Mutating a nanobody against an Amycolatopsis DUF732 protein

The nanobody covers a patch of helix and strand on its target, a DUF732 domain-containing protein from Amycolatopsis. The patch mixes charged and hydrophobic side chains with exposed backbone. Nothing here is measured: all structures and outcomes are computed predictions.

Target sequence: MNRTIARATGAAVVLAGLMTLAPSVASAEETRAFLGTTVEKTSASAKRTALQQAYDHASAYGYTQDQCVIIHLYSVKISFVMYRGEAGIHCTK

Starting nanobody: DVQLQASGGGSVQAGGSLRLSCVASQNVFSSYEVGWYRQVPGSQRERVALIYNDDIFYAGSVEGRFTISRDNAKNSIYLQMNNLKPEDSAVYYCRAIVSGSYWGQGTQVTVSS

Backbone model:
Amino acid sequence: MNRTIARATGAAVVLAGLMTLAPSVASAEETRAFLGTTVEKTSASAKRTALQQAYDHASAYGYTQDQCVIIHLYSVKISFVMYRGEAGIHCTK
Amino acid sequence: DVQLQASGGGSVQAGGSLRLSCVASQNVFSSYEVGWYRQVPGSQRERVALIYNDDIFYAGSVEGRFTISRDNAKNSIYLQMNNLKPEDSAVYYCRAIVSGSYWGQGTQVTVSS
């Protein structure tokens, strides 16, 4: 999986000239993984809540949603009526 | 490399509708993760709507009112925003994840009370 967790800007965005100078003097980028695991009555709800849990964990460590990319997101049927959702994200600041 | 152009923003009265469009210079919206984010000045950019593979996710505050869609033949994604509220006022950005993360330049949405 080759999704980069680096901050990206669209090609049409005006470059922040002074901000581009900052990377040479800024702290090293910090990349961390965050996970979410939930149990819900539907596959869709299990994935949604697991993903939200992963984002909430990242937020507690000072990452914002725009700094994160999904590494995995799926559900597993664990009974006739229940699904376990699994989410993993990588965040870089 | 890849350019994303967002459009369709503007001013509208509360309860109104807008449709945002984001057109890519390359076929990047067939990727596994694409979506819309929004930012109010002084706040962090937050997720509004996301397509991951075939799954669609919305922020709770917009569920039932906003609909994300994708048209790969036109290299575009869209955000249909209905029943707009003043708290929806923000700059809206589109995003695509390929080998890196690509963002549009943003389009302003302003909702008057």

Residues are numbered sequentially along each chain, without an antibody numbering scheme. Every mutation is in the binder, and each design is compared with its parent, the best design so far.

What do Y32D, Y52E and F57E do together? The calculation disfavors them and cannot place the binder reliably. Tyr32 in CDR1 makes no lasting contact, but in CDR2, Tyr52 rests against target Ile70 and Leu73, and Phe57 against target Lys47, Arg48, Leu51 and Leu73. Charged groups probably suit this largely hydrophobic surface poorly, though no mutation can be singled out.

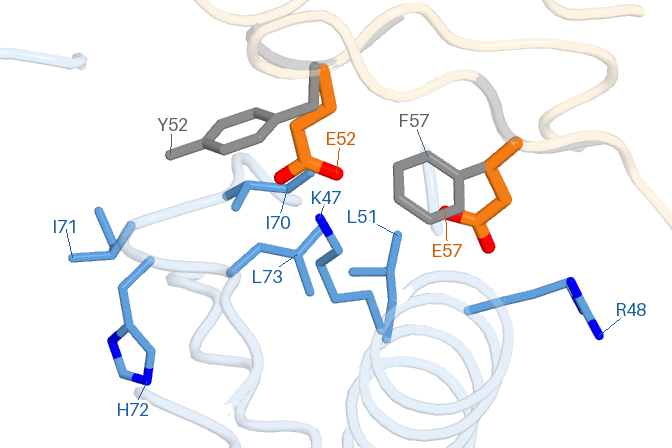
Y52E and F57E are laid onto the parent's pose near target Leu51, Ile70 and Leu73, with old side chains gray, new ones orange and target residues blue. In every panel, a dashed line is a polar contact in that particular model; a bond that most other predictions lack is treated as absent in the text.

How does E33L in CDR1 fare? It is expected to be a weaker binder, with an uncertain pose. The parent's Glu33 lies against target Ile70 and hydrogen-bonds to its backbone. Leucine offers hydrophobic surface but has no polar tip for such a bond.

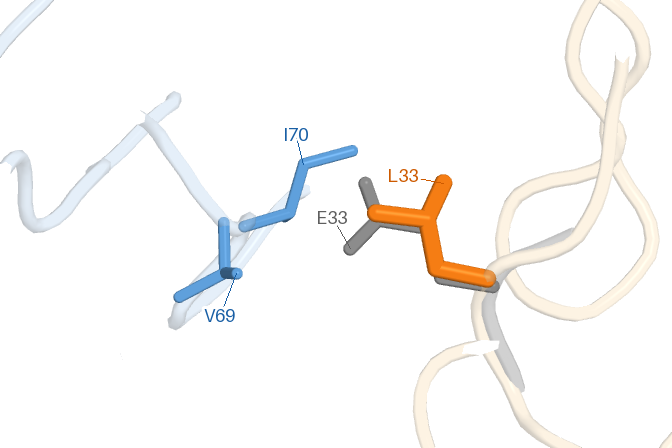
E33L is laid onto the parent's pose beside target Val69 and Ile70.

What follows from S99P in CDR3? The modelled interface improves, and this design becomes the parent. Neither serine nor proline touches the target consistently, so contacts do not explain the gain. Proline may help by stiffening the loop.

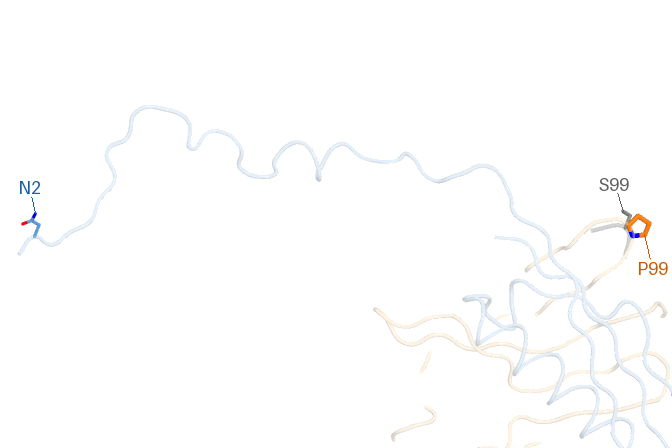
S99P is shown with target Asn2.

What about E33Y? It is predicted to diminish binding sharply, leaving no dependable pose. Tyrosine can form hydrogen bonds, but its bulky ring probably cannot position the hydroxyl where glutamate meets the backbone of target Ile70.

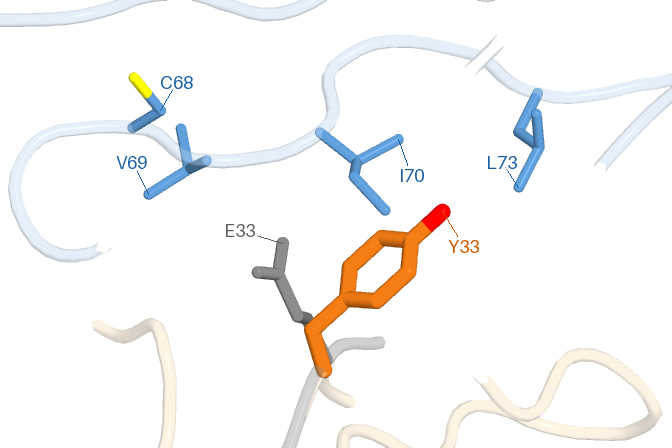
E33Y is laid onto the parent's pose near target Cys68, Val69, Ile70 and Leu73.

How do E33D, L50F and I97V combine? The modelled interface deteriorates badly, and the binder's placement becomes uncertain. Aspartate may be too short to reach the backbone of target Ile70. However, phenylalanine also enlarges CDR2's Leu50, which grazes target Leu51, Tyr55 and Ile70, while valine trims CDR3's Ile97, which touches target Val69. The effects cannot be separated.

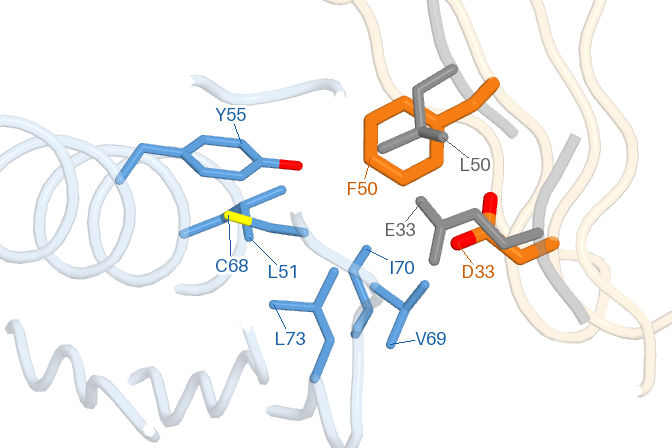
L50F and E33D appear with target Leu51, Tyr55, Val69 and Ile70.

What does S101N do in CDR3? Predicted binding is about the same, and the parent stays. One small polar residue replaces another, and neither engages the target steadily.

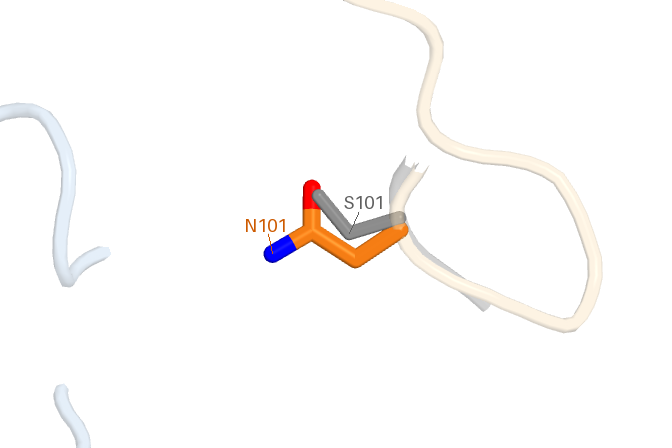
S101N is shown with no target residue close enough to draw.

What happens with D55K in CDR2? The calculation strongly disfavors it and finds no convincing pose. The parent's Asp55 lies against target Lys47 and forms a salt bridge with it. Lysine presumably turns that attraction into repulsion.

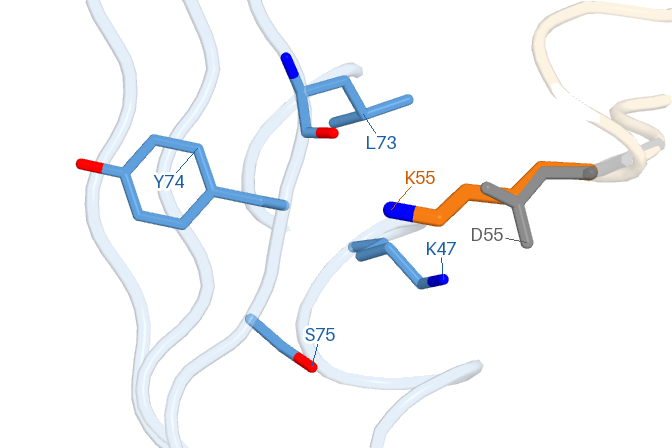
D55K is laid onto the parent's pose near target Lys47 and Leu73.

What comes of F29L, E33Q and V98G together? This design is expected to be a stronger binder and becomes the parent. Gln33 keeps glutamate's contact with target Ile70 and the hydrogen bond to its backbone, so a charge there appears unnecessary. Positions 29 in CDR1 and 98 in CDR3 make no lasting contact before or after.

Elsewhere, framework Arg45 gains a salt bridge with target Asp66, framework Arg47 gains a hydrogen bond to target Tyr55, and the binder's Leu50 settles against target Ile70. These contacts may explain the gain, but no single mutation can take the credit.

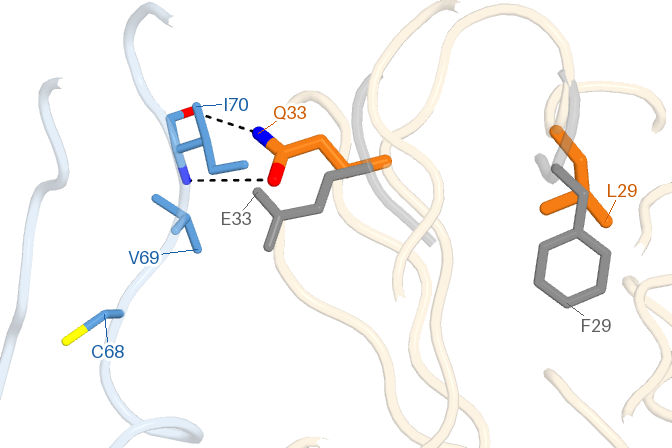
E33Q and F29L appear with target Cys68, Val69 and Ile70.

How does Q33V compare? It is expected to be a much weaker binder, and its pose is unresolved. Short and nonpolar, valine has no counterpart to the amide that probably links Gln33 to the backbone of target Ile70.

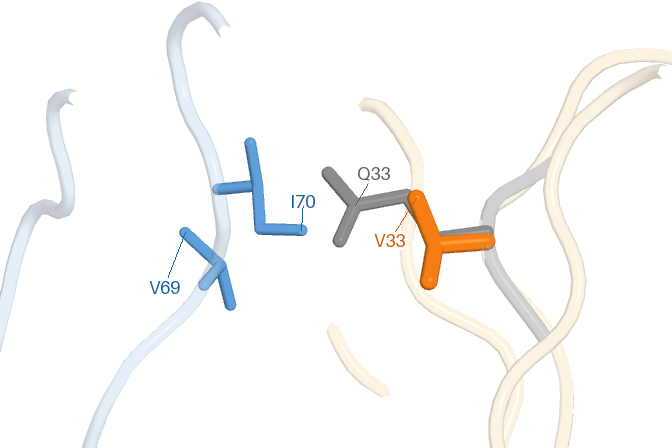
Q33V is laid onto the parent's pose beside target Val69 and Ile70.

What is the effect of D55Y? Predicted binding falls steeply, with no trustworthy placement. Neutral tyrosine cannot reproduce aspartate's salt bridge to target Lys47. Removing the negative charge thus seems costly even without reversing it.

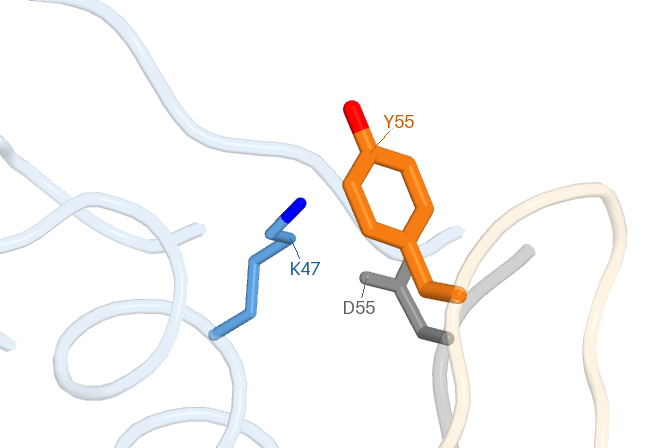
D55Y is shown with target Lys47.

Where does Y52G lead? The modelled interface deteriorates severely, and the pose is in doubt. Glycine removes the ring that covers target Ile70 and Leu73, probably leaving a gap, and may also loosen CDR2.

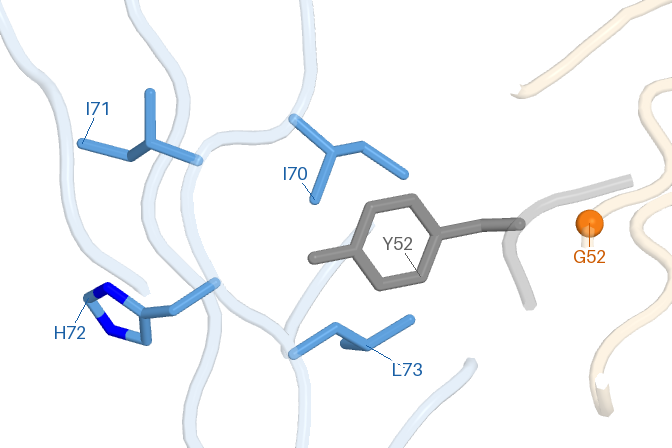
Y52G is laid onto the parent's pose along target Ile70 to Leu73.

What does Q33P bring? It is heavily disfavored by the calculation, which settles on no reliable pose. Proline lacks glutamine's reach and polar end, so it is unlikely to keep the hydrogen bond to target Ile70. It may also distort the binder's backbone.

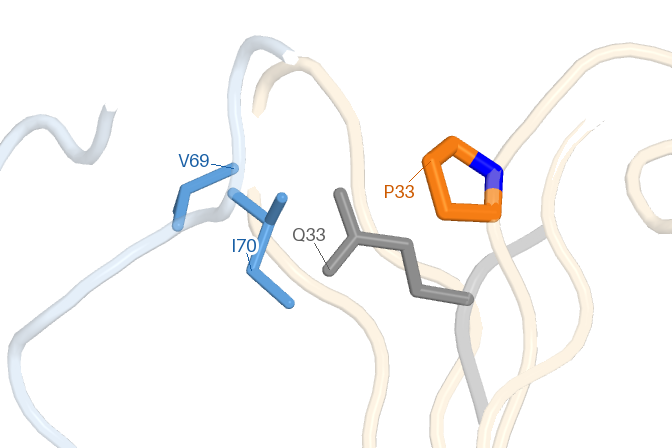
Q33P appears beside target Val69 and Ile70.

How do Y52F, F57D and R95Y act together? They are predicted to diminish binding greatly, and the binder cannot be placed with confidence. Phenylalanine drops Tyr52's hydroxyl, while aspartate puts a charge where Phe57 meets target Arg48, Leu51 and Leu73. Tyrosine replaces CDR3's Arg95, which hydrogen-bonds to the backbone of target Asp66 and Cys68. Any of these could contribute.

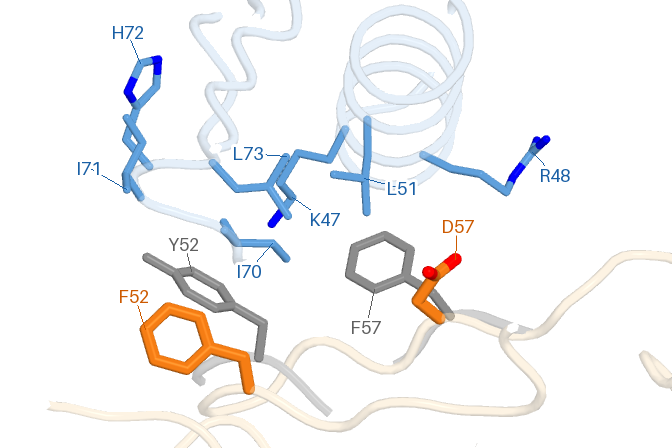
Y52F and F57D are laid onto the parent's pose near target Arg48, Leu51, Ile70 and Leu73.

What results from I97A in CDR3? It is predicted to boost binding, and this design becomes the parent. Alanine still touches target Val69, while the binder's Leu50 loses its firm contact with target Ile70. The contacts give no clear reason for the gain, though a smaller side chain may ease crowding. The earlier valine here came with other mutations, so it does not test that idea.

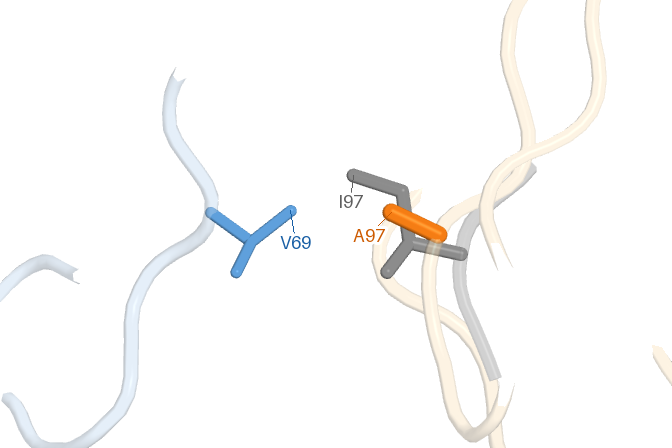
I97A is shown with target Val69.

What about L50M, D55L and F57W, all in CDR2? The calculation strongly disfavors the set and leaves the pose uncertain. Leucine cannot form Asp55's salt bridge with target Lys47, a likely cost given the other substitutions there. Tryptophan also adds bulk where Phe57 meets target Arg48, Leu51 and Leu73, and methionine replaces a leucine that only brushes target Tyr55 and Ile70. Their individual effects are unknown.

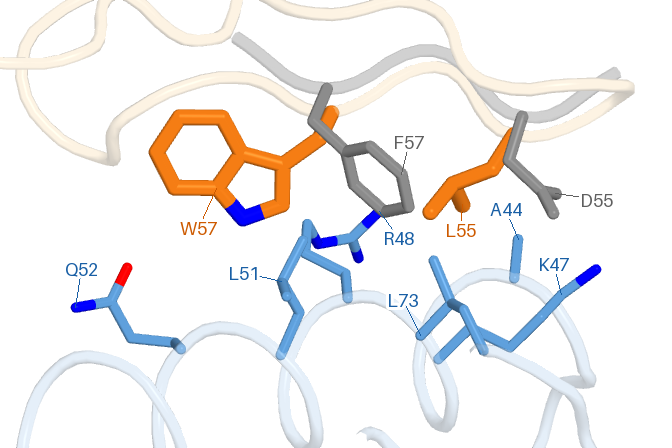
F57W and D55L appear with target Lys47, Arg48, Leu51 and Leu73.

How does D54T in CDR2 turn out? The modelled interface is essentially unchanged, and the parent is kept. Unlike neighboring Asp55, Asp54 has no regular partner on the target, and neither does threonine, so this charge appears dispensable.

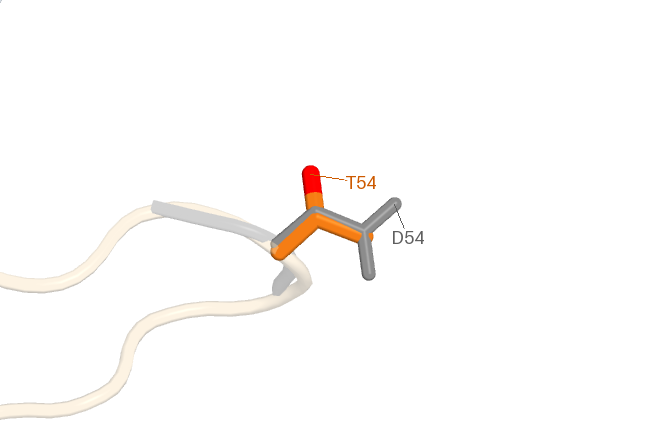
D54T is shown with no target residue near enough to draw.

What does Y52E do alone? It is expected to be a far weaker binder, without a credible pose. Glutamate replaces a broad ring with a charged group, probably a poor match for hydrophobic target Ile70 and Leu73.

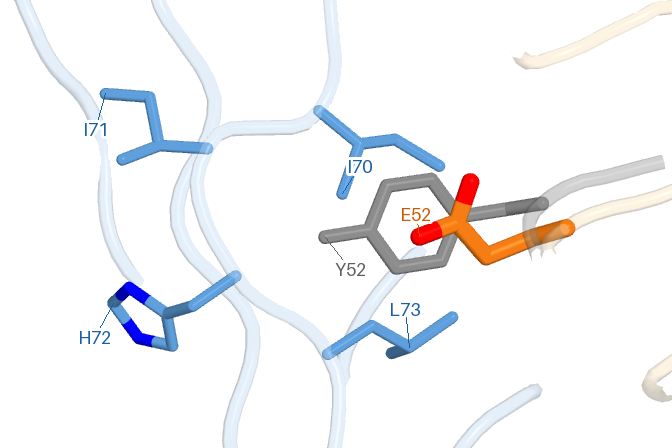
Y52E appears along target Ile70 to Leu73.

And how does Y52L fare? The modelled interface deteriorates markedly, although leucine still touches target Ile70 and Leu73, as tyrosine does. The contacts alone do not explain the loss. Tyrosine's flat shape or its hydroxyl may matter beyond simple hydrophobic contact.

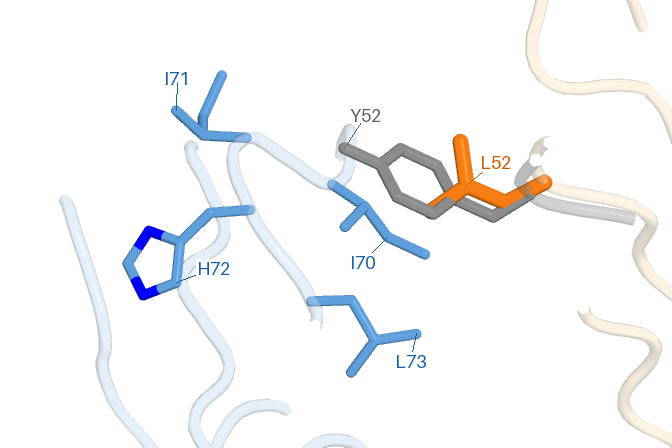
Y52L appears along target Ile70 to Leu73.

The best design overall carries F29L, E33Q, I97A, V98G and S99P. The calculation favors it far above the starting nanobody and models its interface with confidence.

Final nanobody: DVQLQASGGGSVQAGGSLRLSCVASQNVLSSYQVGWYRQVPGSQRERVALIYNDDIFYAGSVEGRFTISRDNAKNSIYLQMNNLKPEDSAVYYCRAAGPGSYWGQGTQVTVSS

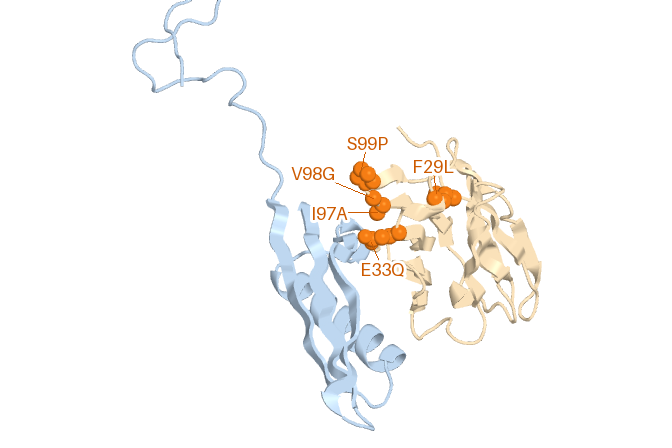
The final complex shows the target in pale blue, the binder in pale orange and side chains that differ from the start as orange spheres.

For this target, the predictions favor a long, flexible polar side chain at binder position 33, glutamine or glutamate, to meet the backbone of target Ile70. They favor tyrosine at 52 over target Ile70 and Leu73, aspartate at 55 opposite target Lys47, and small alanine at 97 against target Val69. Proline at 99 helps without steady contact, and the mutations tried at 54 and 101 make little difference.

The binder's Phe57 covers target Arg48, Leu51 and Leu73, and its Arg95 holds the backbone of target Asp66 and Cys68. Both seem worth keeping, though neither is mutated alone. Framework Tyr37, Arg45 and Trp103 gather around target Asp66, while framework Gln44 meets target Thr64 and framework Arg47 meets target Tyr55 and Gln65; none of these is varied. The predictions argue against nonpolar or aromatic residues at 33, against giving up the negative charge at 55, and against replacing Tyr52, even with a residue that touches the same neighbors.